Researcher: The target is 3-deoxy-manno-octulosonate cytidylyltransferase from the Bacteroidota/Chlorobiota group: MKFLGIIPARYASTRFPGKPLADMDGRPMIRRVYEQVIETVDRLYVATDDARIEAAVKAFGGEVVMTSEAHRSGTDRCHEACTKVGEEFDVVINIQGDEPFIRPQQIERLKECFSSPEVQIATLAKAFAKDGDFEATLFNPNTPKVVMNKNGDALYFSRSIIPYIRGKIHTEWLAQHVFYKHIGLYAYRADVLSKIARLPQSSLEQAESLEQLRWLENGYRIRVGITEQETIGIDTPDDMERAIAFLRSRAK

The starting nanobody is: QVKLEESGGGLVQAGGSLRLSCAASGRTFSIILEGWFRQTPGKERELVAAISSNGGLIHYADSVKGRFTISRDNAKSTVYLQMNSLKPEDTAVYYCAAALKRSSPNYWGPGTQVTVSS

Folding the sequences together gives this model.
């Protein structure tokens, strides 16, 4: 089975123009992402619409594919890049270019989902700790929750707490049930990627602001791999800026 | 809220080793990054090493690469700095620091003195 890694990256951003090129102690952020994942896939490309990002990737010896400015999602950009690389791959892995904290083990766990030939789309989840702080973890709407069927396929994703625990107060829920935090890393069979890239935005997707609901709403199955890797609590652009500032800080 | 406490500092001869520990307590699940800074008198604190909460990013200052190793034990909420091949220039107060989501400014420990004699 051949795995293609695609790192979609845009210069344009309302809060942080050029974020993929942000300096992380002498190296652009995109380089750190690239180096973390290069050995987990058969081929790796940055997919971008911006010549500055292209130049930066080439400067550190990475591979880059130029893609349309018109794309409104990383999924669409990954599809175009997959088409343009001119080699056939079984699975495409979508790796966010602004997530420098990604672990190779997350990619390896995602790949394991495709040992089952029926898997169309895969993602990851991690169980919430049973003794965790309910309000700071489970209640956090910036962290999607996922529920799965017996085969490990997603039933639904929500920013709300799912499932509901009848007859218990919220502070007891983590002790009563194993809840799962969604980790927003995706892989797709290449043929499935071409189909889902053509789908219009859907009702549930708009309501939750979760792209994967478009795929579920259209009948695609999403296999959820369970991981024990610790997640980073970068929920917002402001959290990312704080992390970058930490790495660059000087203090008296 | 998070509390950080360093341990493991002390006096060592050049070429020796020390291991610093930073124990975190409180809302440790909010930590994005932890790291070690050091400060000599009259100078700004400088970043020595950093590690992300999931271990996915490890960073070292150029002056310590190959000599220092940062690691973490999430079960103990503790970050370690293994300092080998110590030089007199490494003499400083070493501070543990953490960046948390939705929180500003960073959290700091009280510091631990490392003194490397020639």
């Amino acid at each position: 089975m051949k795995f293609l890694g695609i790192i979609p990256a845009r210069y344009a951003s309302t809060r942080f123009p050029g974020k993929p090129l942000a300096d992380m102690d002498g190296r652009p952020m995109i380089r750190r992402v690239y180096e973390q994942v290069i050995e987990t896939v058969d081929r790796l490309y940055v997919a971008t619409d911006d010549a500055r990002i292209e130049a930066a990737v080439k400067a550190f010896g990475g591979e880059v594919v130029m893609t349309s400015e018109a794309h409104r999602s990383g999924t669409d950009r990954c599809h175009e890049a997959c088409t343009k690389v001119g080699e056939e791959f079984d699975v495409v892995i979508n790796i966010q270019g602004d997530e420098p904290f990604i672990r190779p083990q997350q990619i390896e766990r995602l790949k394991e989902c495709f040992s089952s030939p029926e898997v169309q789309i895969a993602t990851l989840a991690k169980a919430f700790a049973k003794d965790g702080d309910f309000e700071a973890t489970l209640f956090n709407p910036n962290t999607p929750k996922v529920v799965m069927n017996k085969n490990g396929d997603a039933l639904y994703f929500s920013r709300s707490i799912i499932p509901y625990i009848r007859g218990k107060i919220h502070t007891e829920w983590l002790a009563q049930h194993v809840f799962y935090k969604h980790i927003g890393l995706y892989a797709y069979r290449a043929d499935v990627l071409s189909k889902i890239a053509r789908l219009p935005q859907s009702s549930l997707e708009q309501a939750e602001s979760l792209e994967q609901l478009r795929w579920l709403e259209n009948g695609y199955r999403i296999r959820v791999g369970i991981t024990e890797q610790e997640t980073i609590g970068i929920d917002t652009p402001d959290d990312m800026e704080r992390a970058i500032a930490f790495l660059r800080s000087r203090a008296k | 809220q998070v509390k950080l406490e360093e341990s493991g500092g002390g006096l060592v001869q050049a070429g020796g080793s020390l291991r610093l520990s930073c124990a975190a307590s409180g809302r440790t699940f909010s930590i994005i990054l932890e790291g070690w800074f050091r400060q000599t008198p009259g100078k700004e604190r400088e970043l020595v090493a950093a590690i992300s909460s999931n271990g996915g990013l490890i960073h070292y200052a150029d002056s310590v690469k190959g000599r220092f190793t940062i690691s973490r034990d999430n079960a103990k909420s503790t970050v370690y700095l293994q300092m080998n091949s110590l030089k007199p220039e490494d003499t400083a107060v070493y501070y543990c620091a953490a960046a948390l989501k939705r929180s500003s400014p960073n959290y700091w420990g009280p510091g631990t003195q490392v003194t490397v004699s020639s």

Modeller: Every structure and binding outcome here is computed, not measured.

Researcher: Numbering each chain sequentially, what does p.Arg27Leu/p.Leu33Phe/p.Leu57Ile do in CDR1 and CDR2?

Modeller: It is computed to be unfavorable, and the variant has no reliable placement. In the starting design, our template, Arg27 only grazes the target. Leu33 lies against target Phe101, Ala243, Phe246 and Leu247, and Leu57 against Arg32, Phe101 and Leu247. Reshaping either leucine could disturb this largely hydrophobic fit, but no substitution can be singled out.

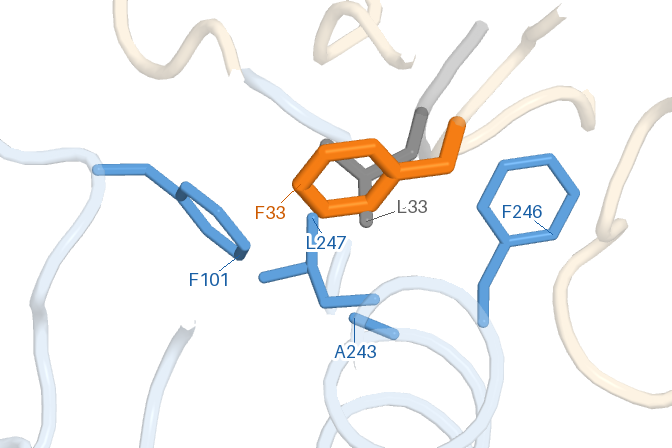
Binder p.Leu33Phe by target Phe101, Ala243, Phe246 and Leu247, with the old side chain gray, the new one orange and target residues blue. Each close-up shows one of several predicted models, with close polar atoms joined by dashes; a bond that most other predictions lack is treated as absent in the text.

Researcher: What about p.Ala99Leu in CDR3?

Modeller: A large predicted loss. Ala99 rests on the target's helical Phe246, while the leucine variant finds no convincing pose. The extra bulk may be hard to accommodate in this template.

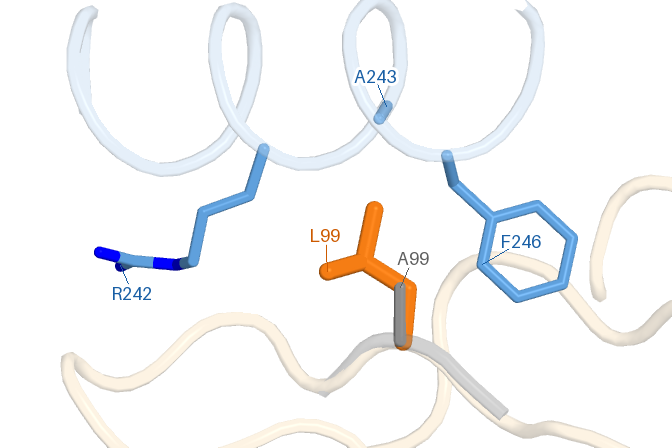
Binder p.Ala99Leu, superimposed, near target Arg242, Ala243 and Phe246.

Researcher: And pairing it with a CDR2 substitution, as p.Leu57Trp/p.Ala99Leu?

Modeller: The modelled interaction gets stronger, and this becomes the template. Trp57 keeps the leucine's contacts with target Phe101 and Leu247, though not Arg32. Leu99 reaches beyond Phe246 to Arg242 and Ala243. Elsewhere, binder Glu44 meets target Arg250 and some backbone hydrogen bonds shift. Since Leu99 alone is unfavorable, the broad tryptophan ring may settle the binder in a way that makes room for it.

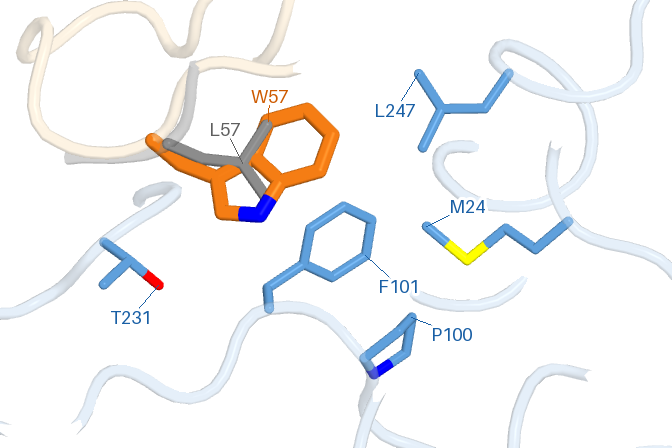
Binder p.Leu57Trp, superimposed, among target Met24, Phe101, Thr231 and Leu247.

Researcher: How does p.Gly35Tyr in CDR1 fare?

Modeller: It is predicted to be severely damaging. Gly35 only brushes target Phe246, and with tyrosine the binder cannot be placed reliably. There is probably too little space for a ring.

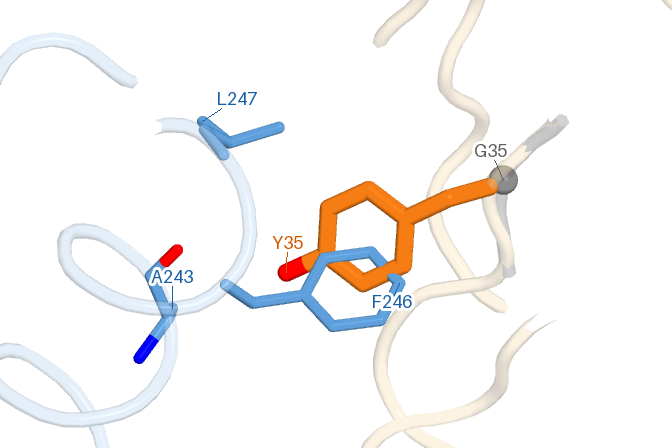
Binder p.Gly35Tyr, superimposed, beside target Ala243, Phe246 and Leu247.

Researcher: What happens with p.Phe29Tyr, also in CDR1?

Modeller: That is a predicted gain, and it carries forward. Both rings make only marginal contact with target Asp133. A hydroxyl might suit that polar neighborhood, but the contacts don't explain the gain.

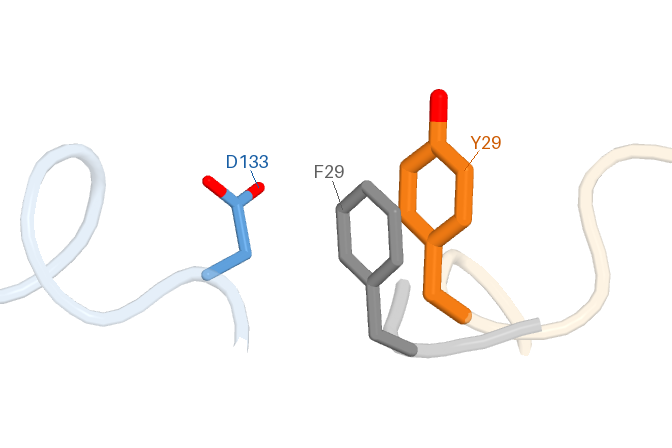
Binder p.Phe29Tyr near target Asp133.

Researcher: And p.Ser53Gly/p.Asn54Ile/p.Arg102Gly, across CDR2 and CDR3?

Modeller: The set is computed to be favorable and joins the template. Binder position 53 has no lasting contact either way. Asn54's hydrogen bond to the target's Thr231 backbone gives way to Ile54 packing against Glu230, and binder Ile32 gains contact with target Ile232. Gly102 keeps the arginine's backbone hydrogen bond to target Asp239, which needs no side chain. Better packing along the target loop may help, but the credit can't be divided.

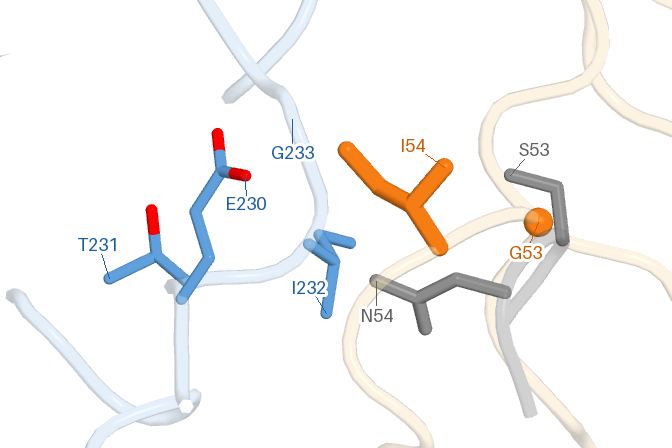
Binder p.Ser53Gly/p.Asn54Ile along target Glu230, Thr231, Ile232 and Gly233.

Researcher: What comes of p.Glu34Ser/p.Ser52His in CDR1 and CDR2?

Modeller: The modelled interaction gets much weaker, with no dependable pose. Glu34 hardly reaches target Phe246, while the small Ser52 sits against target Ile232. Histidine could crowd that spot, though losing the glutamate may matter too.

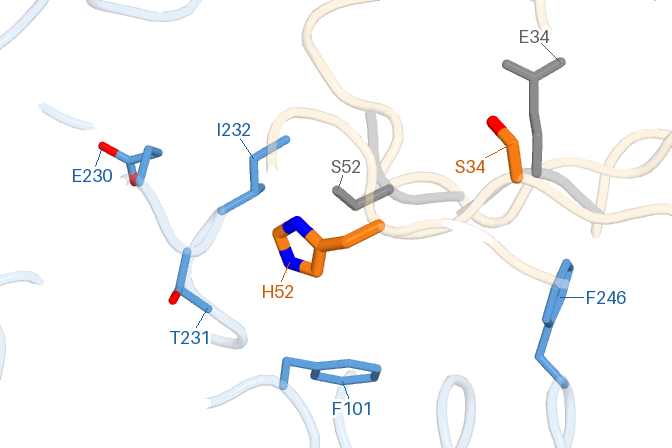
Binder p.Glu34Ser/p.Ser52His with target Phe101, Ile232 and Phe246.

Researcher: How about p.Ala98Leu in CDR3?

Modeller: It is computed to be unfavorable. Like alanine, leucine merely skims target Phe246, so its bulk adds little packing. Binder Trp57 picks up target Met24, and binder Leu100 and Lys101 gain hydrogen bonds, so the contacts leave the loss unexplained.

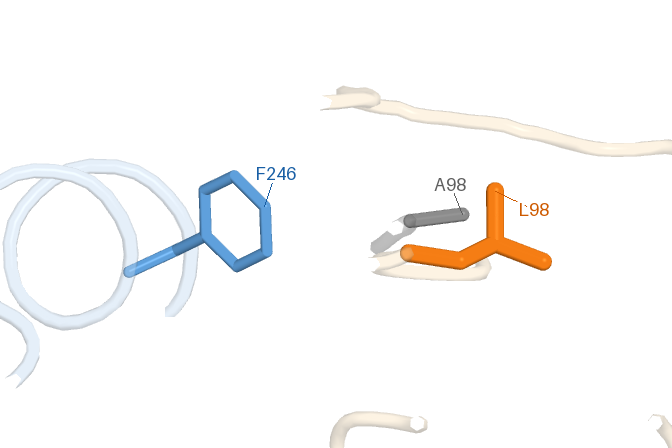
Binder p.Ala98Leu beside target Phe246.

Researcher: What does p.Gly35His do in CDR1?

Modeller: It brings a large predicted loss. Glycine's light touch on target Phe246 gives way to no credible pose. As with tyrosine, the result suggests too little room for a ring, although small side chains are untested.

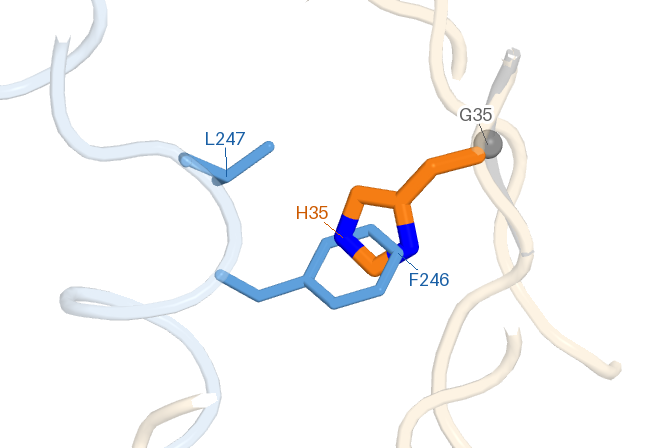
Binder p.Gly35His, superimposed, near target Phe246 and Leu247.

Researcher: And p.Trp57Phe/p.Ser104Pro in CDR2 and CDR3?

Modeller: This step is predicted to be strongly damaging. Phe57 keeps target Phe101 and Leu247 and adds Thr231, including a backbone hydrogen bond. Pro104's backbone bonds to target Arg242, which serine only grazes, and binder Arg27 forms a salt bridge with target Asp133. However, binder Leu47 and His59 lose target Asp25, and binder Asn106 leaves Phe246. The new contacts apparently don't make up for these.

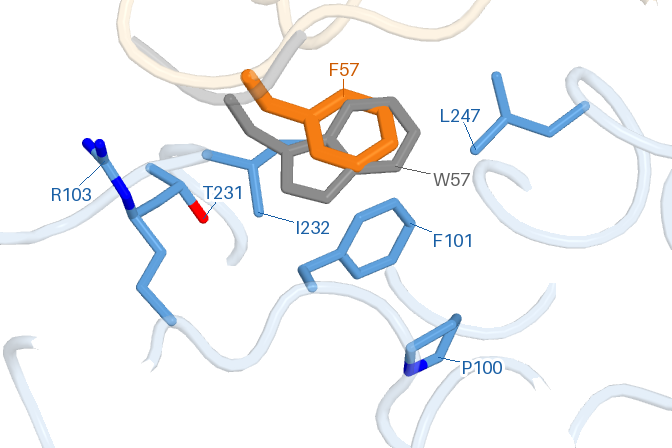
Binder p.Trp57Phe among target Phe101, Thr231, Ile232 and Leu247.

Researcher: What of p.Glu34Asp/p.Leu99Ile in CDR1 and CDR3?

Modeller: The pair is computed to be highly unfavorable and cannot be positioned with confidence. In the template, Glu34 lies at the fringe of target Phe246, and Leu99 covers Arg242, Ala243 and Phe246. Isoleucine branches nearer the backbone and may fit that helix poorly, but the shorter aspartate could also be responsible.

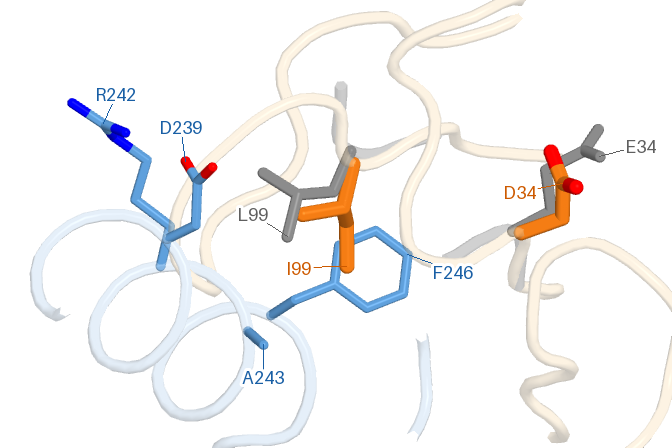
Binder p.Glu34Asp/p.Leu99Ile, superimposed, by target Arg242, Ala243 and Phe246.

Researcher: And p.Leu99Lys on its own?

Modeller: The modelled interaction gets far weaker. Lysine still lies against target Arg242 and Phe246 but loses Ala243. It probably fills the site less well than leucine, and it brings a positive charge near the arginine.

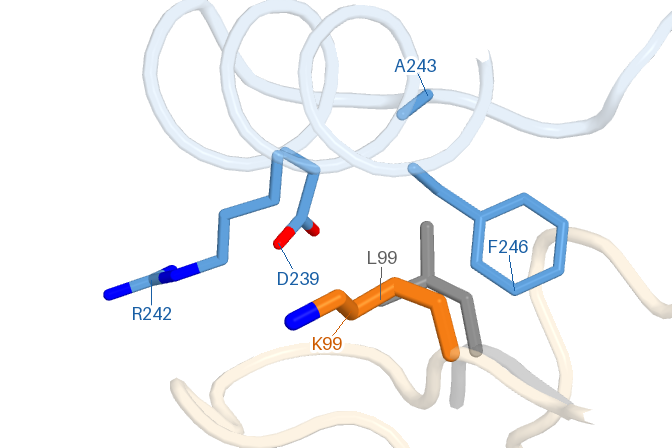
Binder p.Leu99Lys near target Asp239, Arg242, Ala243 and Phe246.

Researcher: How does p.Ser104Trp/p.Asn106Phe in CDR3 turn out?

Modeller: A large predicted loss, with no trustworthy pose. Ser104 just reaches target Arg242, and Asn106 rests on Phe246. Aromatic rings can pair well with such residues, but here either or both may be too bulky.

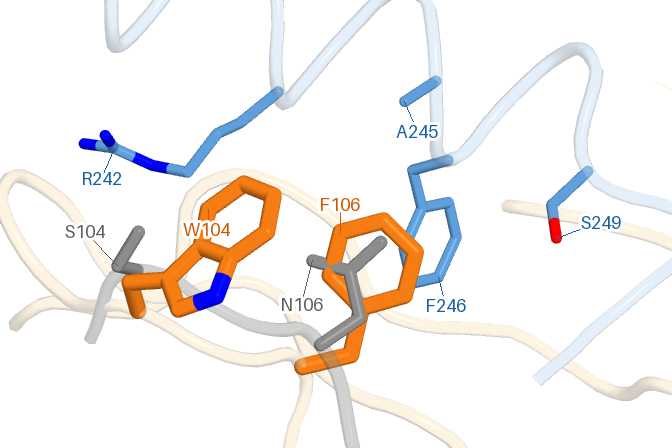
Binder p.Ser104Trp/p.Asn106Phe facing target Arg242, Ala245, Phe246 and Ser249.

Researcher: What about p.Tyr29Phe/p.Trp57Phe in CDR1 and CDR2?

Modeller: It is predicted to be very damaging. Phe29 sits more firmly against target Asp133, Phe57 retains Phe101 and Leu247, and the backbones of binder Leu100 and Ser104 bond to target Arg242. Yet binder Leu47 and His59 again lose Asp25. Both Phe57 variants share that loss, suggesting tryptophan helps hold this side in place, though this step also undoes the favorable Tyr29.

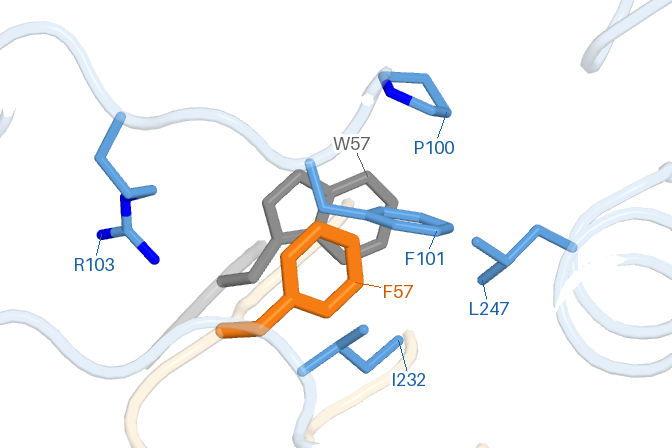
Binder p.Trp57Phe with target Pro100, Phe101, Ile232 and Leu247.

Researcher: And p.Gly55Asp/p.Lys101Tyr in CDR2 and CDR3?

Modeller: The modelled interaction gets much weaker, and no reliable pose emerges. Tyrosine cannot reproduce Lys101's salt bridge to target Asp235. Gly55 makes no consistent contact, but its flexibility may matter to the loop, so either substitution could contribute.

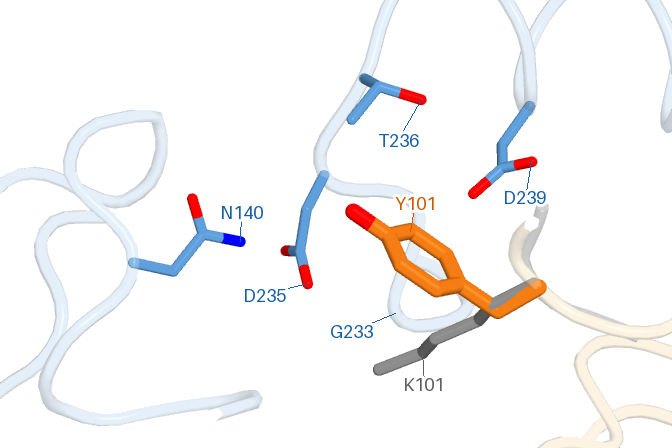
Binder p.Lys101Tyr, superimposed, near target Gly233, Asp235 and Asp239.

Researcher: Which design is best overall?

Modeller: The template carrying p.Phe29Tyr/p.Ser53Gly/p.Asn54Ile/p.Leu57Trp/p.Ala99Leu/p.Arg102Gly. It is a large predicted gain over the start, with moderate confidence in its interface.

Its sequence is: QVKLEESGGGLVQAGGSLRLSCAASGRTYSIILEGWFRQTPGKERELVAAISGIGGWIHYADSVKGRFTISRDNAKSTVYLQMNSLKPEDTAVYYCAALLKGSSPNYWGPGTQVTVSS

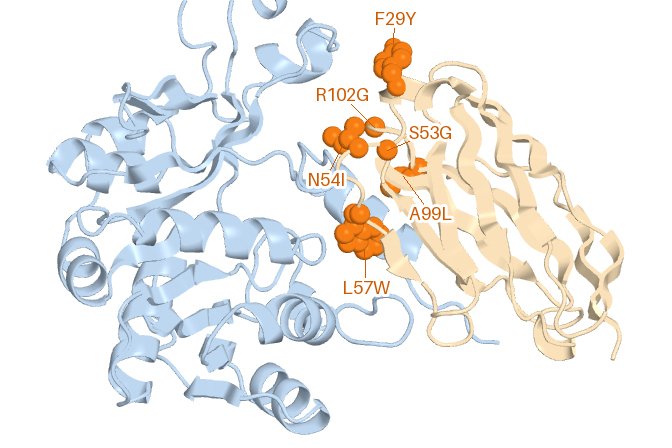
The final complex, with the target pale blue, the binder pale orange and side chains that differ from the start as orange spheres.

Researcher: What does this target want from a binder?

Modeller: The predictions favor close hydrophobic packing on the target's helical Ala243, Phe246 and Leu247, and on Phe101 and Ile232 in its loops. Binder Ile32, Leu33, Phe37, Leu47, Trp57, Ala97 and Leu99 supply it, with Leu99 favored only in the company of Trp57. The compact Ser52 and Asn106 fit alongside, and Ile54 lies against target Glu230.

Around that patch, the favored design pairs binder Lys101 with target Asp235, binder Asp62 with target Arg27, binder His59 with target Asp25, and the binder's Gly102 backbone with target Asp239. At binder position 29, tyrosine is preferred to phenylalanine.

The predictions argue against rings at binder position 35, leucine at 98 and lysine at 99. Less certainly, since these come with other substitutions, they discourage shrinking Trp57, replacing Glu34 or Lys101, and adding bulk at 52, 104 or 106.